The target is an SDR family NAD(P)-dependent oxidoreductase from Actinomycetes.

Target sequence: MRLAGRSVLVTGATGGIGGAITHDLARRGCAVIVTGRRQTHVTRLVTELGPPARGLVADLTKPEEIRDLLASADPVDVLVANAGS

Starting minibinder sequence: MSEEEEEKIIEKAREIVEETEELIEKVEKDEEARKKAAQSYEELMKQIMHFANGGGDIFTYVWYKRDGIFIPLELIESFLSR

Predicted starting complex, target first:
Amino acid sequence: MRLAGRSVLVTGATGGIGGAITHDLARRGCAVIVTGRRQTHVTRLVTELGPPARGLVADLTKPEEIRDLLASADPVDVLVANAGS
Amino acid sequence: MSEEEEEKIIEKAREIVEETEELIEKVEKDEEARKKAAQSYEELMKQIMHFANGGGDIFTYVWYKRDGIFIPLELIESFLSR
């Protein structure tokens, strides 16, 4: 697996396609960092995925929160951005 | 959501991840393509904000980070036309 062991940040991960991408990445052995706007949705997804998945809450309409997110997730090898529902 | 719709989403997600692996392999092999496609941090932030503001409806953008720069995998290859 070329993605196995890589760190992948997924935005919009609590939506349908974002959740499915996240689950598939975790199945492949990626260290997935899921992000979303609402803590309850992020927490639920992280619980479903199990370790080593982790979550970060961010409002990505705000540039400073995107900067903080990318700094908090570092190192990130792959970024996946999904449209919201 | 029906089981049929859920299965389609899961299959699409798998396709996106598989295509991501293929595109990473291609850009790893081609330094000139990487240099041409490279986006600055500011350009990446604009794309992320675009999606957060509802700019993309049914598709996913993927970036690969190499040597401190972001390479848009969707924009390098016509992802939907492959």

All structures and binding effects here are computed predictions, not measurements.

## Round 1

I48L with P72A, compared with the starting design, is predicted to enhance affinity. In the binder's third helix, Leu48 keeps contact with target Ile66 and Leu79 but leaves Leu60, while binder position 72 has no steady target contact before or after. These contacts don't explain the gain. Both replacements enter the working design.

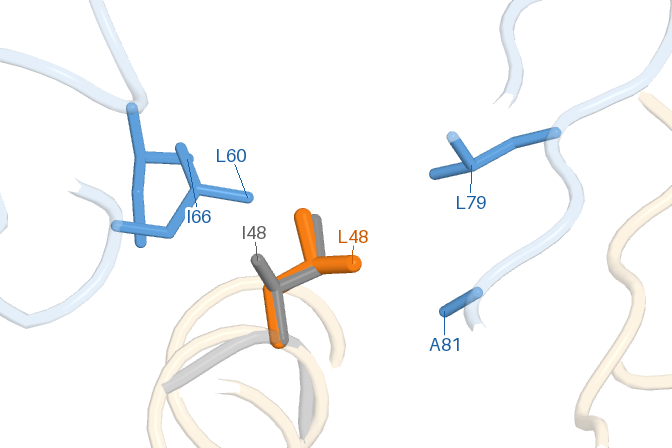
I48L, with the old side chain gray, the new one orange, and target Leu60, Ile66 and Leu79 blue. Each close-up shows one of several predicted models, with close polar atoms joined by dashes; the text follows the consensus of the predictions, so the two can differ.

## Round 2

With K12F, A13W and F51Y, predicted binding weakens sharply, and no reliable complex emerges. Binder Ala13, in the first helix, normally nestles against target Ala20 and Ile21. Tryptophan may not fit there, though the other replacements also alter interface residues.

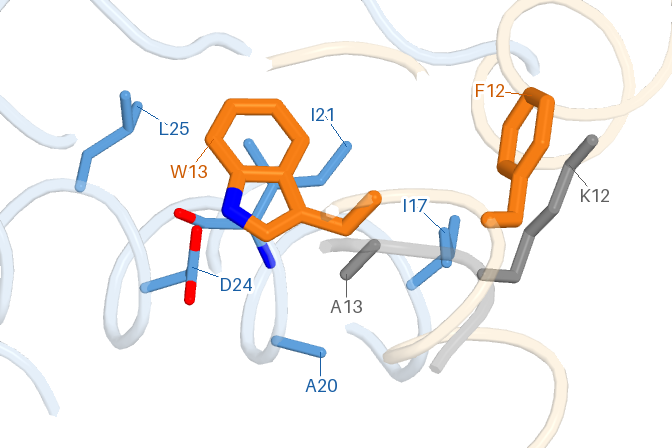
A13W and K12F overlaid on the earlier pose, near target Ile17, Ala20 and Ile21.

## Round 3

For A13L, F51L and Y61F, computed binding is far lower, and the binder's placement is uncertain. Crowding at binder position 13 is again plausible, but position 51 also changes in both rounds.

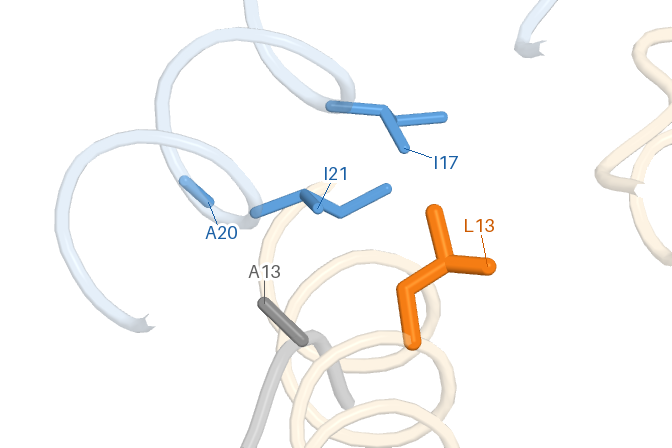
A13L beside target Ile17, Ala20 and Ile21.

## Round 4

Think of I16V, T60Y and Y64I as a large predicted downgrade to binding. The binder's shorter Val16 keeps target Ile21 but no longer reaches Ile17. On the binder's first strand, Tyr60 rests against target Asn82 without threonine's hydrogen bond, while position 64 stays peripheral. Either loss could contribute.

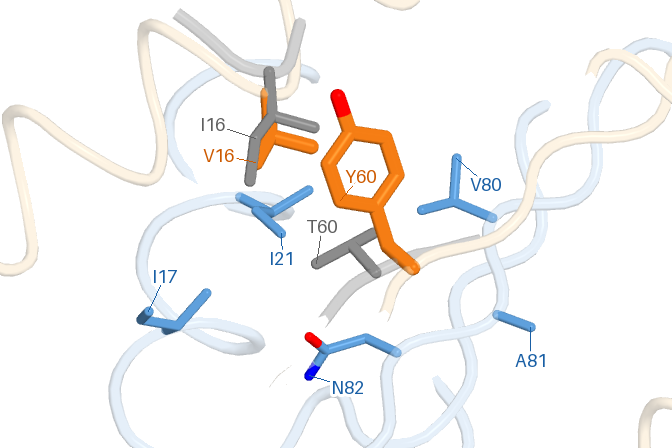
T60Y and I16V with target Ile17, Ile21 and Asn82.

## Round 5

In the M49Y, F51V and G55E variant, the modelled bond with the target is stronger than in the working design. Binder Tyr49 adds target Thr61 to its contacts with Pro63 and Ile66, and binder Val51 adds target Asn82 to Ala81 and Ala83. The binder's Glu55 has no lasting target contact, so broader packing by the third helix is a plausible cause. All three replacements carry forward.

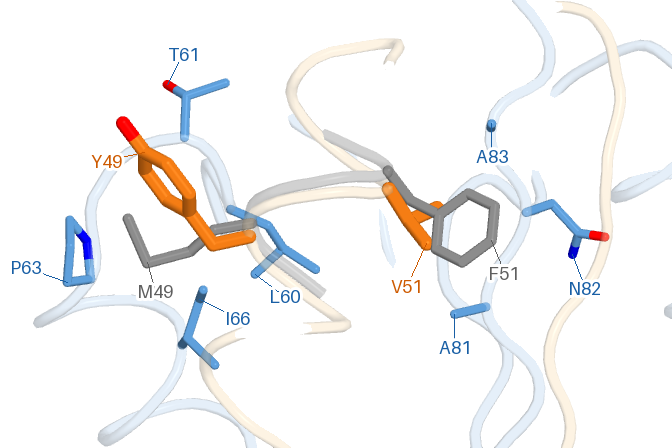
M49Y and F51V with target Thr61, Pro63, Ile66 and Asn82.

## Round 6

I16M with A52L likely disfavors complex formation, according to the prediction. Binder Leu52 reaches beyond target Leu60 to Thr11 and Ile66, but binder Met16 loses target Ile17 and binder Tyr49 loses target Thr61. The added bulk may cost more in existing packing than it gains.

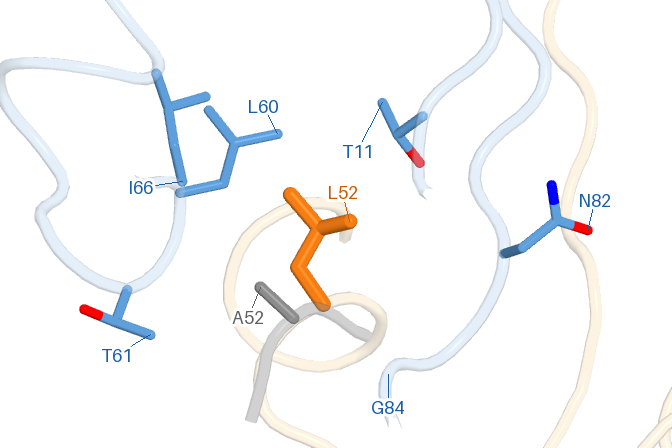
A52L among target Thr11, Leu60, Thr61 and Ile66.

## Round 7

The set E21A, L48E and F59I, compared with the working design, is predicted to reduce affinity greatly. Binder Ala21 gives up a salt bridge to target Arg28 and a hydrogen bond to the backbone of target Leu3. Binder Glu48 puts a charge against a hydrophobic patch, keeping target Ile66 but losing Leu70 and Leu79. Both changes look costly.

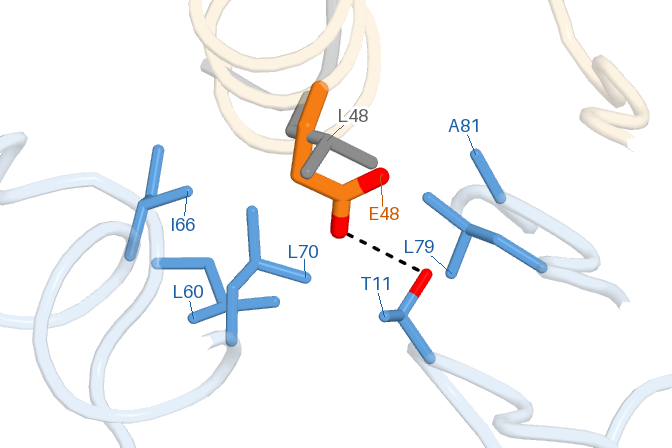
L48E with target Ile66, Leu70 and Leu79.

## Round 8

With L48I and F70W, predicted binding holds about steady. Binder Ile48 touches the same target residues as leucine, and binder Trp70 adds target Val76 alongside Leu79. Binder Leu44 loses target Leu70, perhaps offsetting that gain. Neither replacement is kept from this round.

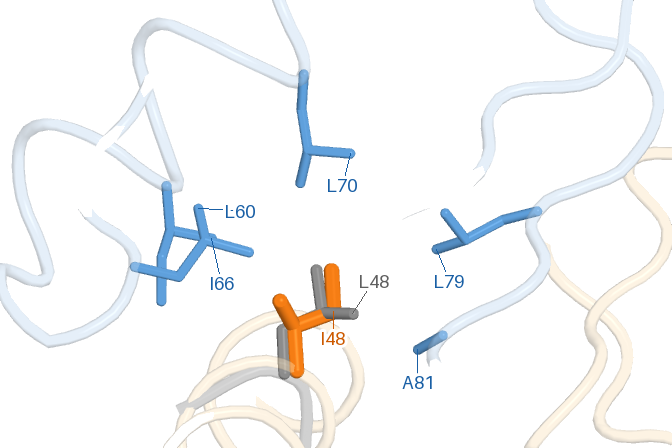
L48I with target Ile66, Leu70 and Leu79.

## Round 9

For A13E with V51I, expected binding is much lower. Binder Glu13 lands close to target Asp24, where the negative charges probably repel, and binder Ile51 drops the contact with target Asn82. Every larger residue tried at binder position 13 accompanies a steep loss, suggesting a tight site, though none is tested alone.

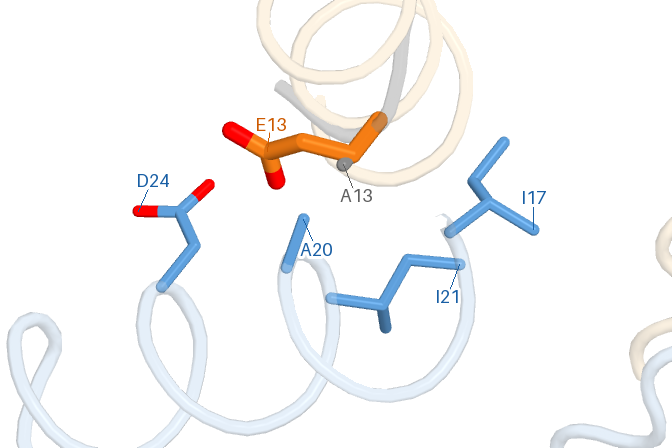
A13E near target Ala20, Ile21 and Asp24.

## Round 10

Think of I16R, V17D and D57I as a major downgrade to computed binding. The variant has no dependable docked arrangement. In the working design, binder Ile16 covers target Ile17 and Ile21, and binder Val17 meets target Asp24, Leu25 and Arg28. Charges are probably hard to bury along this largely nonpolar face.

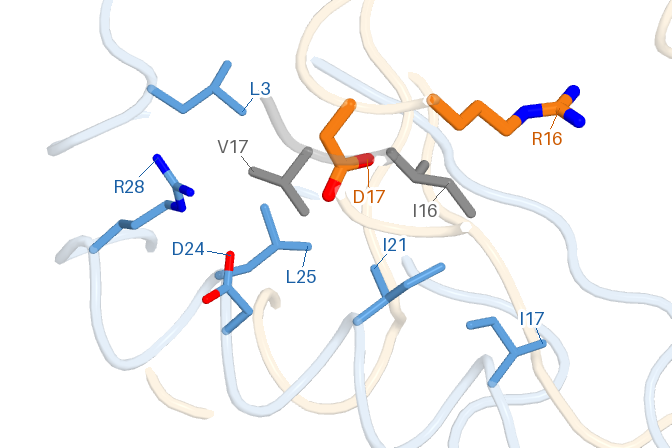
V17D and I16R overlaid on the earlier pose, near target Ile21, Asp24 and Leu25.

## Round 11

In the Y41L and M45V variant, the predicted bond is about as strong as in the working design. Binder Leu41 only grazes target Leu70, where tyrosine makes fuller contact. In possible compensation, binder Val45 adds target Pro63 and binder Glu42 forms a salt bridge with target Arg67. The working design stays unchanged.

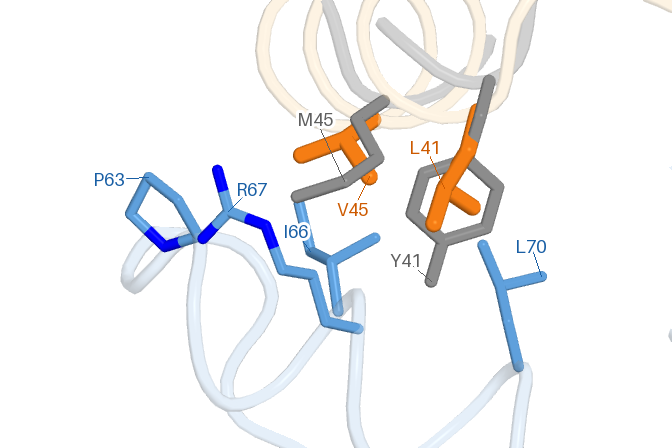
M45V and Y41L with target Pro63, Ile66, Arg67 and Leu70.

## Round 12

N53D with V62L is predicted to strongly disfavor complex formation, and its bound geometry is unresolved. Binder Asn53 normally just brushes target Thr61, whereas binder Val62 sits against target Val80. Beta-branched valine may suit the paired strands better than leucine, but the new charge could matter too.

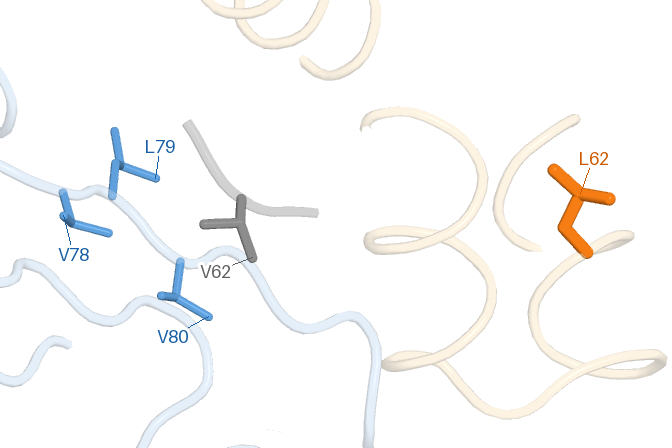
V62L overlaid on the earlier pose, beside target Val78, Leu79 and Val80.

## Round 13

The set E25A, Y61A and F70L is predicted to reduce affinity far below that of the working design. Binder Ala61 retains the backbone hydrogen bond to target Ala81, but binder Leu70 loses target Leu79. Packing against target Ala81 and Ala83 also thins, so the aromatic rings may help support the interface.

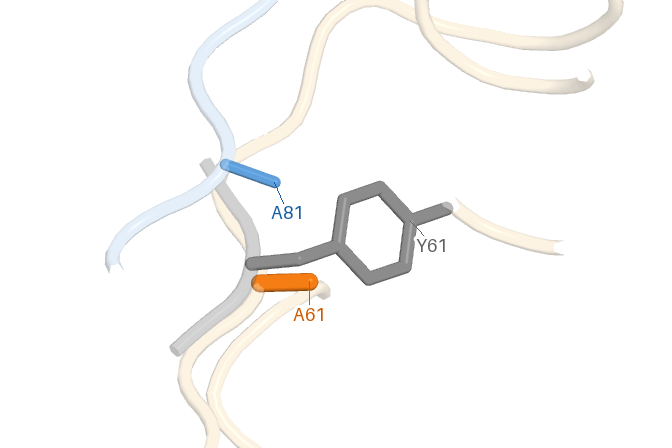
Y61A beside target Ala81.

## Round 14

With E21S, I24W and Y41I, modelled binding weakens severely, and the binder cannot be placed with confidence. Serine at binder position 21 cannot reproduce glutamate's salt bridge to target Arg28, and binder Trp24 might crowd target Met1. Neither explanation is tested separately.

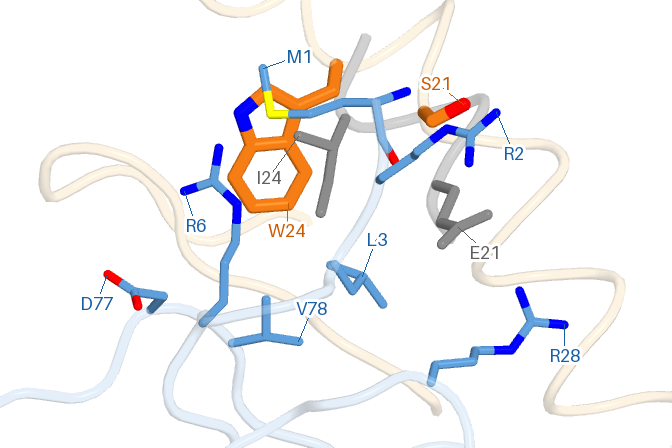
E21S and I24W overlaid on the earlier pose, near target Met1, Leu3 and Arg28.

## Round 15

For Y61L with K65A, predicted binding is far lower. Both binder positions keep their backbone hydrogen bonds, but Ala65 loses the salt bridge to target Asp74 and the packing against target Val76 and Asp77. Strand pairing apparently needs side-chain support.

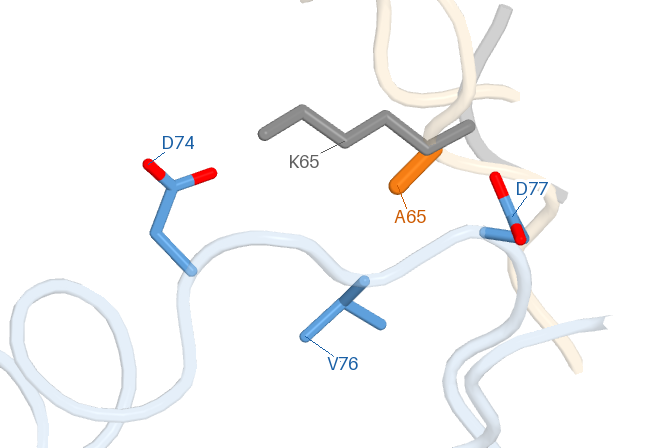
K65A with target Asp74, Val76 and Asp77.

## Round 16

Think of I24L with L44A as a steep downgrade to expected binding. Binder Leu24 shifts from target Met1 to Leu3 and Val78, while binder Ala44 loses target Leu70 and Leu79. A gap in that hydrophobic cluster is a plausible cause, especially as binder Leu48 also loses target Leu70.

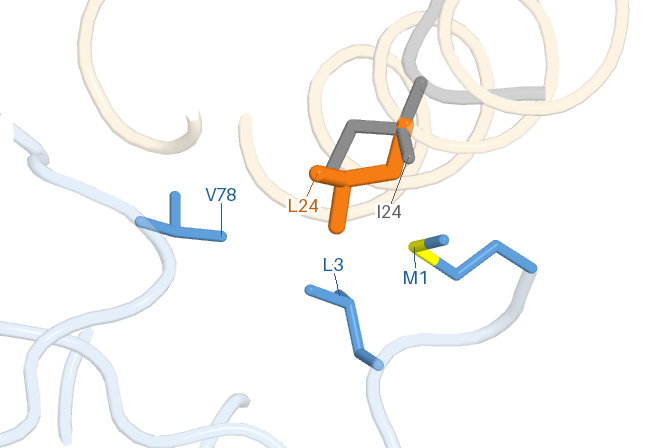
I24L with target Met1, Leu3 and Val78.

## Round 17

In the E18K, H50R and F70W variant, the computed bond is stronger than in the working design. Binder Trp70 again adds target Val76, binder Lys18 gives up a salt bridge to target Arg28, and binder Arg50 has no persistent target contact. The larger ring may help, but F70W is also part of the neutral result in round 8, so credit is uncertain. All three replacements carry forward.

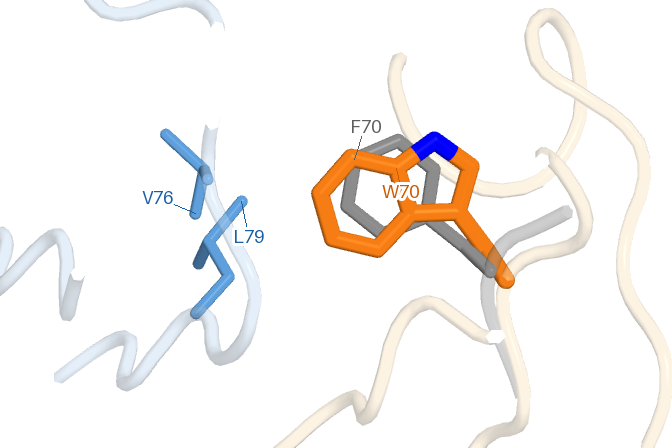
F70W with target Val76 and Leu79.

## Round 18

The set M45A, Y49M and T60A likely disfavors complex formation, as modelled. Binder Ala45 loses target Arg67 and only skims Ile66, binder Met49 loses target Thr61, and binder Ala60 lacks the hydrogen bond to target Asn82. Each smaller side chain gives something up, so the cost may be shared.

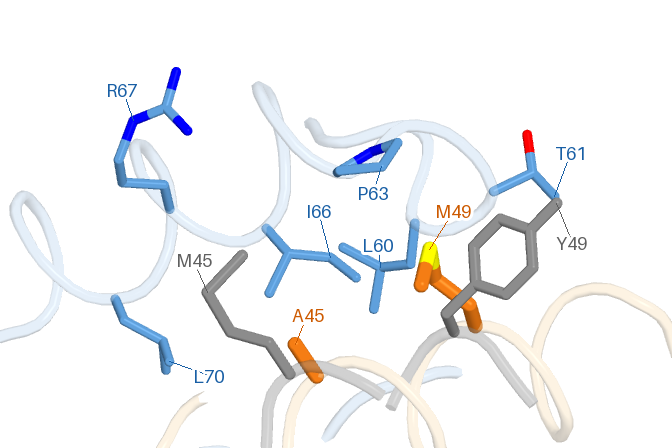
Y49M and M45A with target Thr61, Pro63, Ile66 and Arg67.

## Round 19

Y41R with V62E, compared with the working design, is predicted to reduce affinity drastically. No trustworthy bound structure results. Both replacements put charge at hydrophobic contacts, with target Leu70 and Val80 respectively, where shedding water is probably costly.

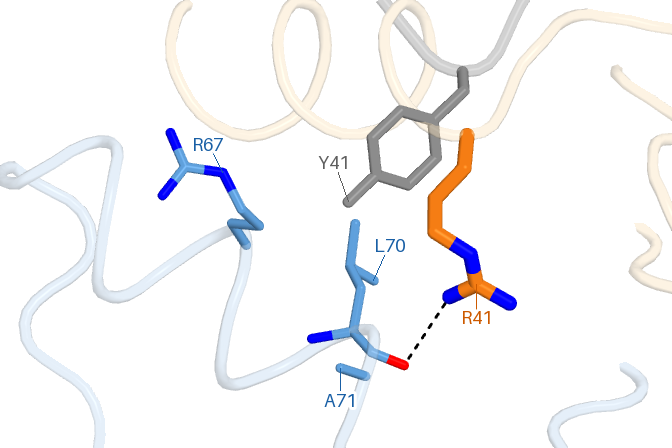
Y41R near target Arg67, Leu70 and Ala71.

## What the target wants

The best design overall comes from round 17 and is predicted to bind far better than the start, with a confidently modelled interface. It carries E18K, I48L, M49Y, H50R, F51V, G55E, F70W and P72A.

Final sequence: MSEEEEEKIIEKAREIVKETEELIEKVEKDEEARKKAAQSYEELMKQLYRVANGEGDIFTYVWYKRDGIWIALELIESFLSR

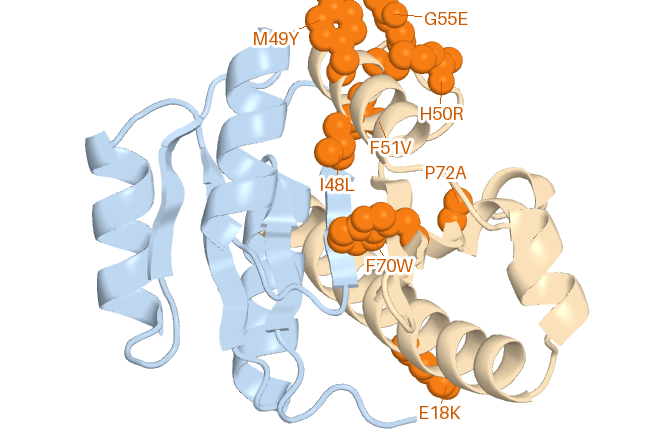
The final complex, with the target pale blue, the binder pale orange, and side chains that differ from the start as orange spheres.

Because replacements always come in groups, preferences at individual positions are inferences. On the binder's first helix, the predictions favor a small Ala13 and hydrophobic Ile16 and Val17 against the target helix spanning Ile17 to Arg28, with binder Glu21 supplying a salt bridge and a hydrogen bond.

On the third helix, they favor substantial nonpolar side chains at binder positions 44 and 48, covering target Ile66, Leu70 and Leu79, followed by the binder's broad Tyr49 and compact Val51 and Ala52. Binder positions 41 and 45 tolerate some hydrophobic substitution.

Along the target's edge, they favor a backbone-paired binder strand, supported by the binder's hydrogen-bonding Thr60, aromatic Tyr61 and Trp63, beta-branched Val62 and positive Lys65. An aromatic ring at binder position 70 adds cover over target Leu79.

The predictions argue against enlarging binder position 13, placing charges at binder positions 16, 17, 48 or 62, and trimming side chains that fill the hydrophobic cluster or provide the polar anchors at binder positions 21, 60 and 65.